Engineer: The target is a KTSC domain containing protein from an uncultured Caudovirales phage. Its site spans a helical surface, a strand and nearby loops, and the binder is a nanobody.

Target sequence: MAIKKAIPTDIYDEDGNMIRIEFHDGSGEHILDALWDDRDEQTSENRTEFRKWAYHMMMQKDYKVDM

Starting nanobody: EVQLVESGGGLVQPGGSLRLSCAASGRTDGIILVGWFRQAPGKGRELVASILRSSDSTYYPDSVEGRFTISRDNAKRMVYLQMNSLRAEDTAVYYCAAAEEDPDGRATEYWGQGTQVTVSS

Folding the sequences together gives this model.
Amino acid sequence: MAIKKAIPTDIYDEDGNMIRIEFHDGSGEHILDALWDDRDEQTSENRTEFRKWAYHMMMQKDYKVDM
Amino acid sequence: EVQLVESGGGLVQPGGSLRLSCAASGRTDGIILVGWFRQAPGKGRELVASILRSSDSTYYPDSVEGRFTISRDNAKRMVYLQMNSLRAEDTAVYYCAAAEEDPDGRATEYWGQGTQVTVSS
């Protein structure tokens, strides 16, 4: 089985606004940062859509996101 | 460095169909993911389809599953969204979006200007 795990770390600013998700593999090596689009209002709904998009980037790289 | 241009939006009756197109230009070699979002007035942007570059695997949320189909033509650098059985709640501006992996390990996102789809009797 060639499926690799990606571990997300959600990064927020001091006001609680999402600014990016950092992805690392199981050994702690960096995979990719997904960056928040400032045009989106900071709502829980928009953060869910952002996470979906970011997780699909990991699927393209043959990772499964490990929550 | 990547530009996306949507076309194909318009006014249709409920139950009708539209096909949206997204033309990509520039340096597309680093694109890892392409998708379609929509934004209705007063709402956030909702992902309605995505397609993986390497495997043609697709994703749709329940709200459009079975009605919308994303596809691509790599030779033409085109991505399409076929929308069937349209409903009033599908009324929105539709955006093509792409994610590029840059050398610094960050995803840069590119967005088109959007194309209006209005479903009204």

Analyst: Every structure and outcome here is predicted, and none comes from measurement. Residues are numbered sequentially along each chain, without an antibody numbering scheme. Each step edits the parent sequence, meaning the best design so far.

Engineer: Is Arg53Gln, in CDR2, worth synthesizing if my goal is tighter binding?

Analyst: Likely yes: it is predicted to bind better and becomes the parent sequence. The arginine makes a backbone hydrogen bond to target Gln60, which the glutamine only grazes, so the local contacts don't explain the gain. Elsewhere, binder Leu47 and Ser50 gain packing against target Lys52 and Trp53. Binder Arg45 moves away from the like-charged target Arg39, though it loses a salt bridge to target Asp37.

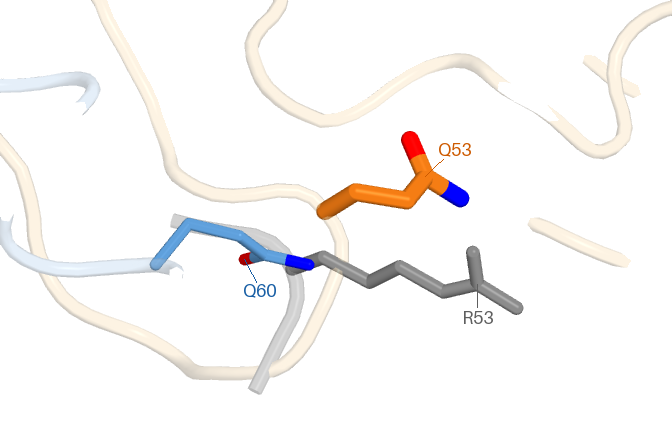
Arg53Gln beside target Gln60, with the old side chain gray, the new one orange and the target blue. In every panel, a dashed line is a polar contact in that particular model; only those that persist from model to model count as bonds in the text.

Engineer: Does Ser54Ala in CDR2, with Ala99Thr in CDR3, leave the target bound more firmly?

Analyst: No, far less firmly in the prediction. Alanine lacks the serine hydroxyl that bonds to target Gln60, leaving only the backbone bond. Binder Ala99 rests against target Trp53 and Met57, and the larger threonine hydrogen bonds to that tryptophan. Some contacts form elsewhere, but packing on target Lys52, His56 and Met57 thins. Either edit could be responsible.

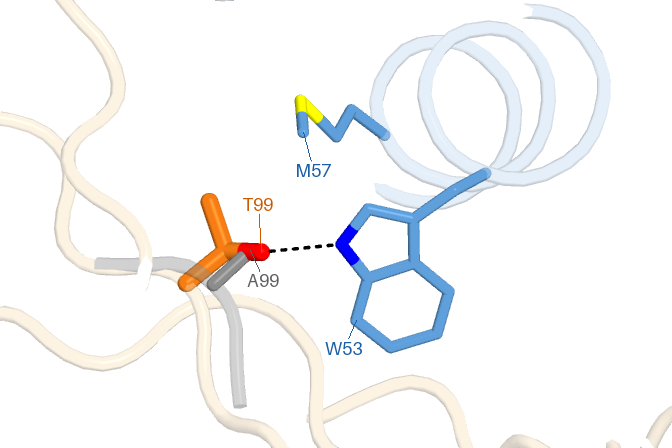
Ala99Thr with target Trp53 and Met57.

Engineer: If Gly35Phe is made in CDR1, does binding suffer?

Analyst: Yes, predicted binding suffers greatly. The glycine lies just within reach of target Trp53, and the variant has no reliable bound arrangement. Having no side chain here probably leaves room for the tryptophan or the binder residues around it.

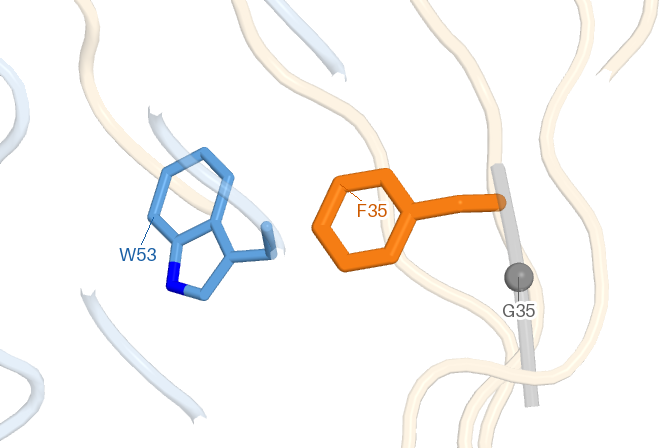
Gly35Phe beside target Trp53.

Engineer: Would Leu33Ile, Gly35Lys, Ser54Phe and Glu109Met, spread over all three CDRs, hurt the binder's grip?

Analyst: Yes, the expected grip is much weaker. In the parent sequence, Leu33 lies against target Trp53, His56 and Met57, while Ser54 and Glu109 hydrogen bond to target Gln60 and Trp53. The variant can't be placed confidently, so its contacts are unknown. Filling the space at binder Gly35 is again a suspect, though the edits can't be separated.

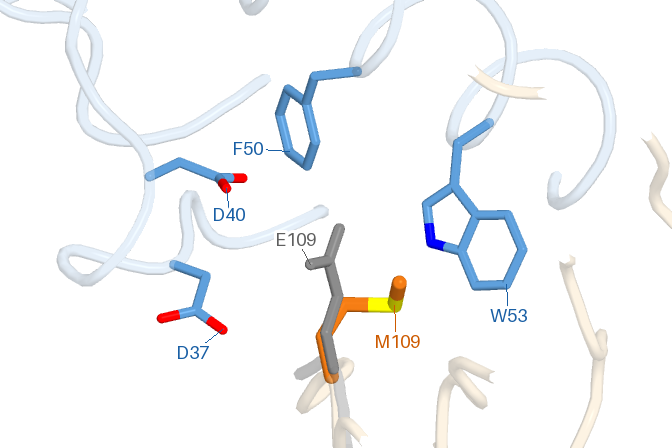
Glu109Met laid onto the earlier design's pose, with target Asp37, Asp40, Phe50 and Trp53.

Engineer: Compare Leu52Ala plus Gly105Val with the parent sequence: which binds more tightly?

Analyst: The parent sequence, by a wide computed margin. Its CDR2 Leu52 covers target His56, Met59 and Gln60, and its CDR3 Gly105 pairs backbone to backbone with Asp33 on the target strand. No dependable complex emerges for the variant. Alanine may cover too little, or valine may resist a backbone shape that glycine allows.

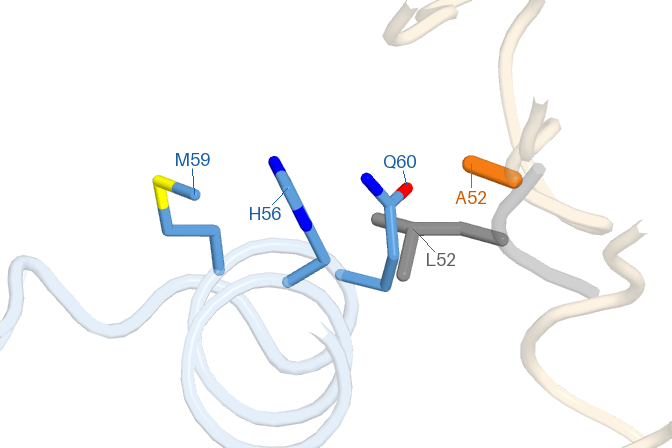
Leu52Ala with target His56, Met59 and Gln60.

Engineer: Is Leu33Arg, in CDR1, worth making for tighter binding?

Analyst: No, it is predicted to bind far worse, with no trustworthy placement. The leucine sits against target Trp53, His56 and Met57. A long, charged side chain is probably hard to bury in that largely nonpolar patch.

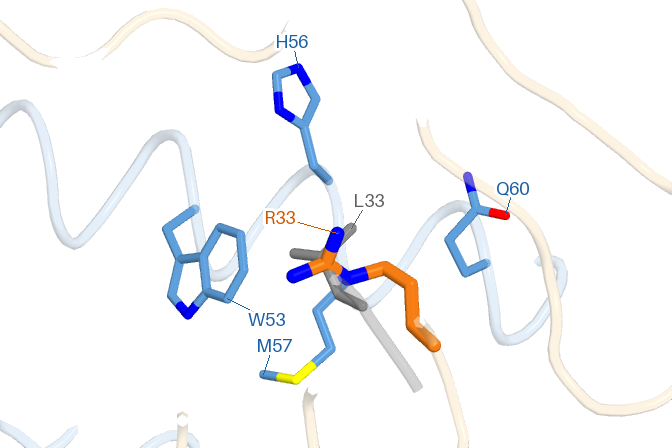
Leu33Arg with target Trp53, His56, Met57 and Gln60.

Engineer: I'm curious whether Ile32Leu in CDR1 and Ala99Val in CDR3 hold the target more firmly.

Analyst: No, less firmly, as modelled. Binder Ile32 touches target Met57 and Gln60; leucine gains a backbone bond to Gln60 but gives up Met57. Valine keeps the alanine's partners, target Trp53 and Met57, while binder Leu47 and Ser50 lose the packing they gained earlier. Altered branching or added bulk may shift how the binder sits.

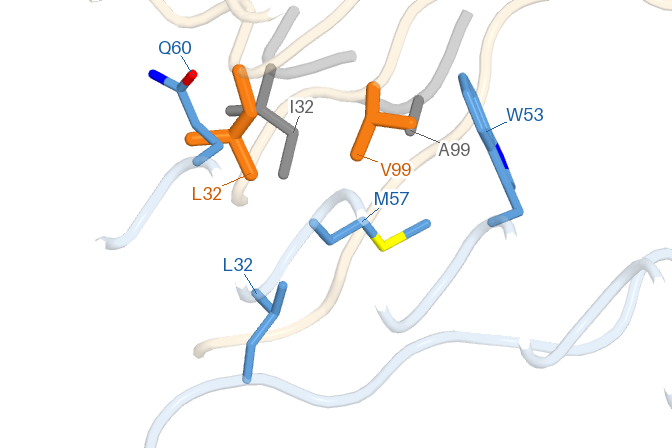
Ile32Leu and Ala99Val with target Leu32, Trp53, Met57 and Gln60.

Engineer: Would Ile32Phe alone hurt the grip?

Analyst: Yes, it sharply weakens predicted binding. The isoleucine's fit against target Met57 and Gln60 gives way to an uncertain complex. Hydrophobicity alone seems insufficient here, and a rigid ring may be too large.

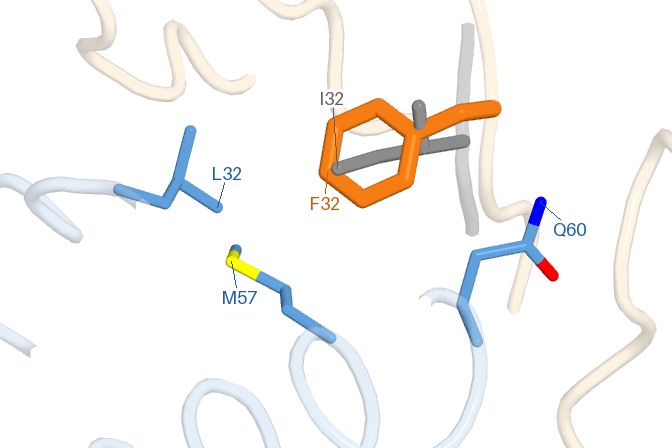
Ile32Phe with target Leu32, Met57 and Gln60.

Engineer: Which binds more tightly, the parent sequence or a variant with Leu33Val, Ser50Gly, Ala97Met and Ala98Gly?

Analyst: The parent sequence is predicted to, by far. All four CDR positions border target Trp53, Ala98 only marginally, and binder Ser50 also hydrogen bonds to target His56. The variant finds no convincing fit. Shrinking three side chains and enlarging another plausibly deforms the tryptophan's pocket.

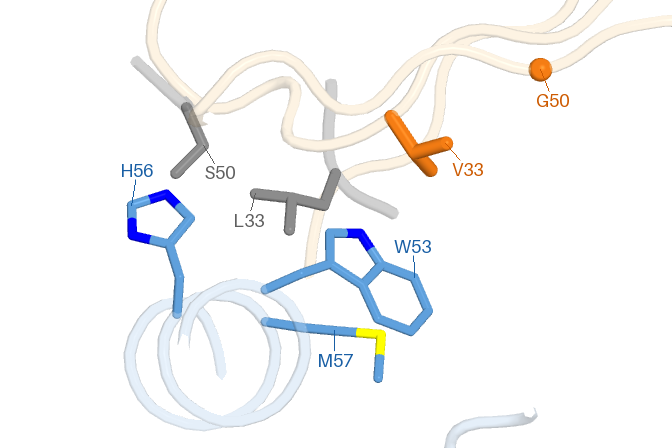
Leu33Val and Ser50Gly with target Trp53, His56 and Met57.

Engineer: Is Leu33Gln with Ser54Lys worth synthesizing?

Analyst: Likely yes: computed binding improves, and both edits join the parent sequence. Binder Gln33 loses the leucine's contact with target His56, but keeps Trp53 and Met57 and hydrogen bonds to the tryptophan's backbone. Unlike arginine, it brings no charge to bury. Binder Lys54 retains the backbone bond to target Gln60, replaces the hydroxyl bond with packing, and reaches target Asp62 for a salt bridge. Either edit, or both, could supply the gain.

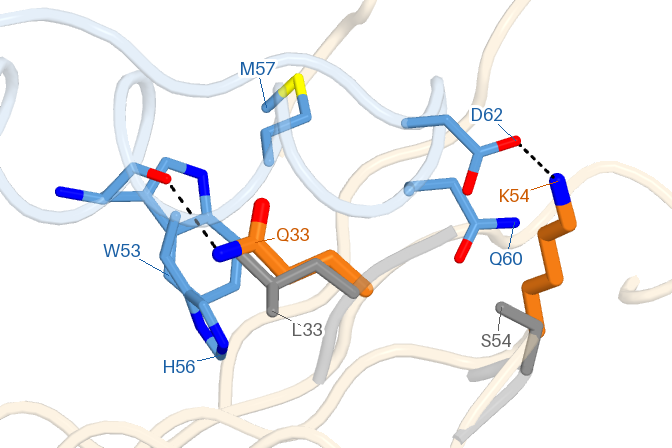
Leu33Gln and Ser54Lys with target Trp53, His56, Met57, Gln60 and Asp62.

Engineer: Does Ile32Thr, with Glu101Asp, Gly105Trp and Arg106Gln in CDR3, leave the target more firmly bound?

Analyst: No, the predicted hold is far looser, and its geometry is unresolved. In the parent sequence, Ile32 meets target Met57 and Gln60, Glu101 forms a salt bridge with target Lys61, and Gly105 and Arg106 lie along the target strand. The shorter aspartate might miss the lysine, or tryptophan might disturb the strand pairing, but no edit is isolated.

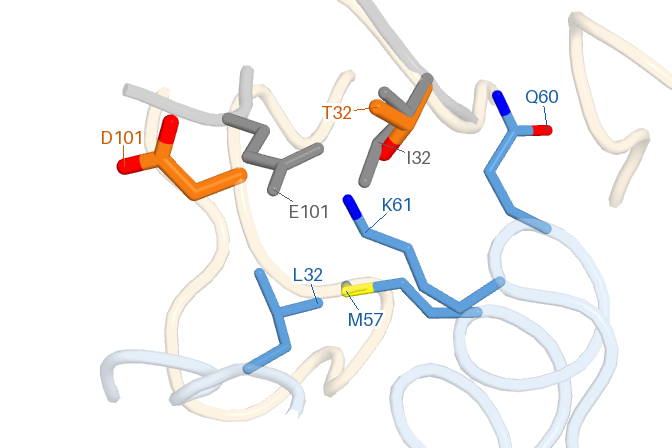
Ile32Thr and Glu101Asp laid onto the earlier design's pose, with target Leu32, Met57, Gln60 and Lys61.

Engineer: With Leu52Asp and Thr58Phe in CDR2, plus Gly105Pro and Ala107Thr in CDR3, would binding suffer?

Analyst: Yes, severely in the prediction, which settles on no clear complex. Aspartate puts charge where the leucine covers target His56, Met59 and Gln60, while binder Thr58 has little contact to lose. Binder Gly105 and Ala107 bond to the target strand's backbone at Asp33 and Leu35. Proline, rigid and lacking an amide hydrogen, could disrupt that pairing.

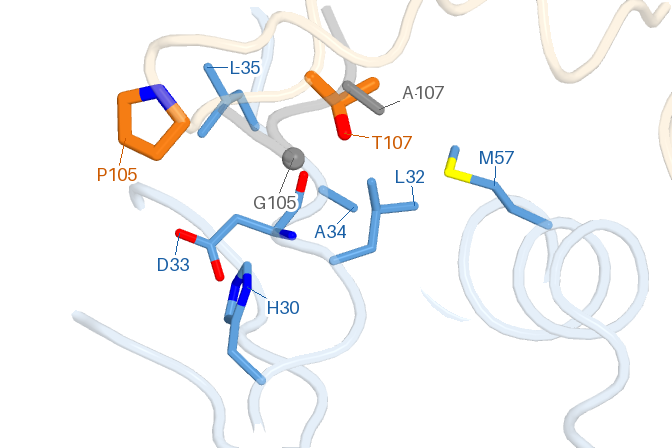
Ala107Thr and Gly105Pro with target His30, Leu32, Asp33, Ala34, Leu35 and Met57.

Engineer: Would Ile51Asn and Ser57Asp, both in CDR2, hurt the grip?

Analyst: No, binding is expected to hold steady, and the parent sequence stays. Binder position 51 only brushes target His56 with either side chain. Aspartate preserves the serine's hydrogen bond to that histidine, which may be why little changes.

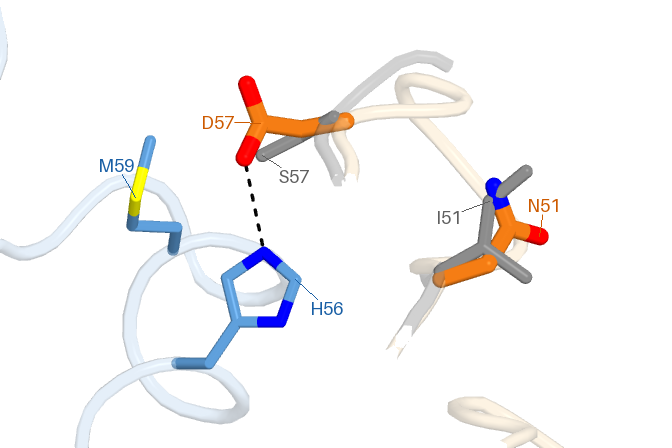
Ser57Asp and Ile51Asn with target His56 and Met59.

Engineer: Compare Val34Met in CDR1 plus Ser57Asn with the parent sequence: which is tighter?

Analyst: Neither; they look equivalent as modelled, so this pair isn't adopted. Methionine, like valine, hardly reaches target Trp53. Asparagine keeps the hydrogen bond to target His56 and adds contact with Met59, without evident benefit.

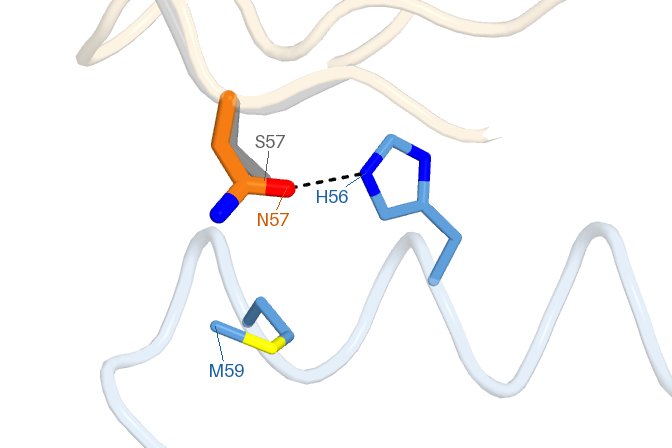
Ser57Asn with target His56 and Met59.

Engineer: Is a variant combining Val34Met, Leu52Val, Ser55Gly and Glu109Pro worth synthesizing?

Analyst: Likely yes: predicted binding is better, and all four enter the parent sequence. In CDR3, Glu109 hydrogen bonds to target Trp53 and touches Phe50, but sits near the acidic target Asp37 and Asp40. Proline trades those contacts for packing on target Leu35 and Asp37, plausibly relieving charge repulsion. Binder Val52 keeps the leucine's partners, Met34 remains peripheral, and position 55 has no lasting contact before or after. The proline is an appealing explanation, but it isn't tested alone.

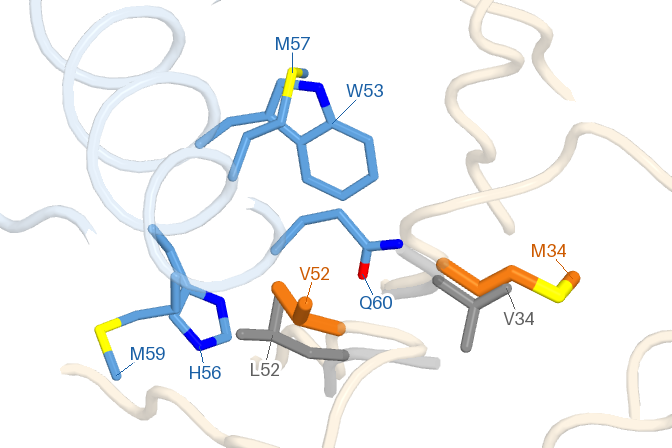
Leu52Val and Val34Met with target Trp53, His56, Met57, Met59 and Gln60.

Engineer: Do Ser50Arg, Ser57Gly and Tyr59Leu in CDR2, with Pro109Asn, hold the target more firmly?

Analyst: No, far less firmly, by prediction. Both serines hydrogen bond to target His56, and both replacements lose those bonds, although binder Arg50 and Leu59 still touch it. The arginine bonds to the backbone of target Lys52 instead. Binder Asn109 leaves target Leu35 and Asp37 to bond with Trp53. The new bonds apparently fail to repay the losses.

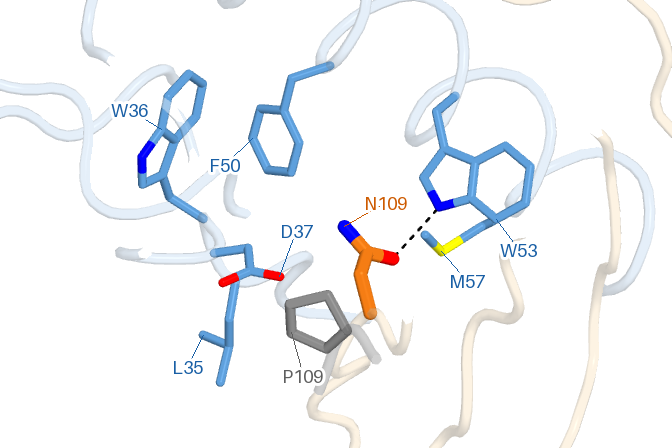
Pro109Asn with target Leu35, Trp36, Asp37, Phe50, Trp53 and Met57.

Engineer: If Gln33Ile is made, does binding suffer?

Analyst: No, computed binding stays about level, and the parent sequence keeps glutamine. Isoleucine loses the bond to the backbone of target Trp53 but packs against Trp53, His56 and Met57. That bond therefore seems dispensable when an uncharged side chain of similar size fills the space.

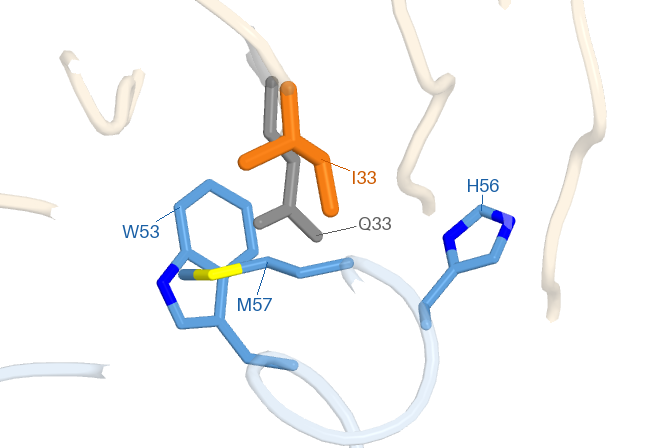
Gln33Ile with target Trp53, His56 and Met57.

Engineer: Would Gly35Leu, Ser50Thr, Ser57Tyr and Ala99Val hurt the grip?

Analyst: Yes, a large loss is predicted, with no credible bound structure. Each edit enlarges a small binder residue: Gly35 and Ala99 by target Trp53, and the two serines bonded to target His56. Crowding is a reasonable inference, consistent with the other replacements of Gly35.

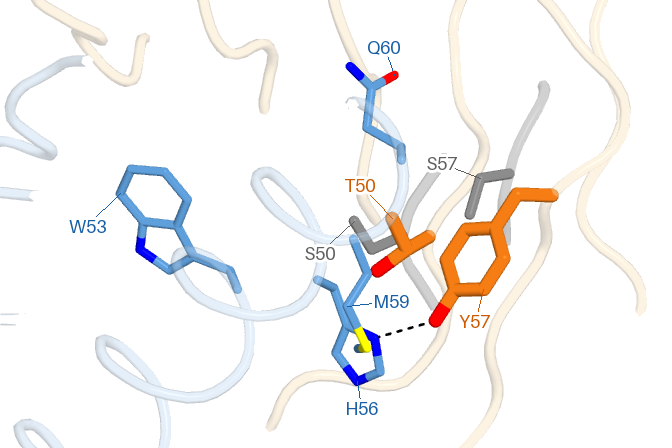
Ser57Tyr and Ser50Thr with target Trp53, His56, Met59 and Gln60.

Engineer: Which design is best overall?

Analyst: The one carrying Leu33Gln, Val34Met, Leu52Val, Arg53Gln, Ser54Lys, Ser55Gly and Glu109Pro. It is predicted to bind far better than the start, with a confidently modelled interface.

Final sequence: EVQLVESGGGLVQPGGSLRLSCAASGRTDGIIQMGWFRQAPGKGRELVASIVQKGDSTYYPDSVEGRFTISRDNAKRMVYLQMNSLRAEDTAVYYCAAAEEDPDGRATPYWGQGTQVTVSS

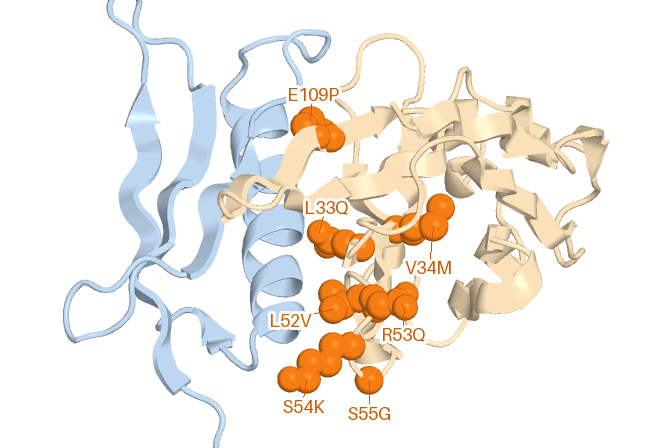
The whole final complex, with the target pale blue, the binder pale orange and side chains that differ from the start as orange spheres.

Engineer: What does this target want from a binder?

Analyst: The predictions favor a snug pocket around target Trp53 and Met57. On the binder, that means glycine at 35, alanines at 97 and 99, framework Phe37 and Leu47, isoleucine at 32, and a medium, uncharged residue such as glutamine or isoleucine at 33.

In CDR2, they favor small hydrogen bonding partners for target His56: serine at 50, and serine, aspartate or asparagine at 57. Leucine or valine at binder 52 covers target Met59 and Gln60, and lysine at 54 reaches target Asp62. In CDR3, they favor Gly105 and Ala107 paired with the target strand, Glu101 facing target Lys61, and proline at 109 beside the acidic loop. Many of these preferences rest on combined edits.

The clearest things to avoid, each predicted to be costly alone, are phenylalanine at binder 32 or 35 and arginine at 33. More tentatively, avoid enlarging binder Ala99, replacing Gly105, or giving up the hydrogen bonds to target His56.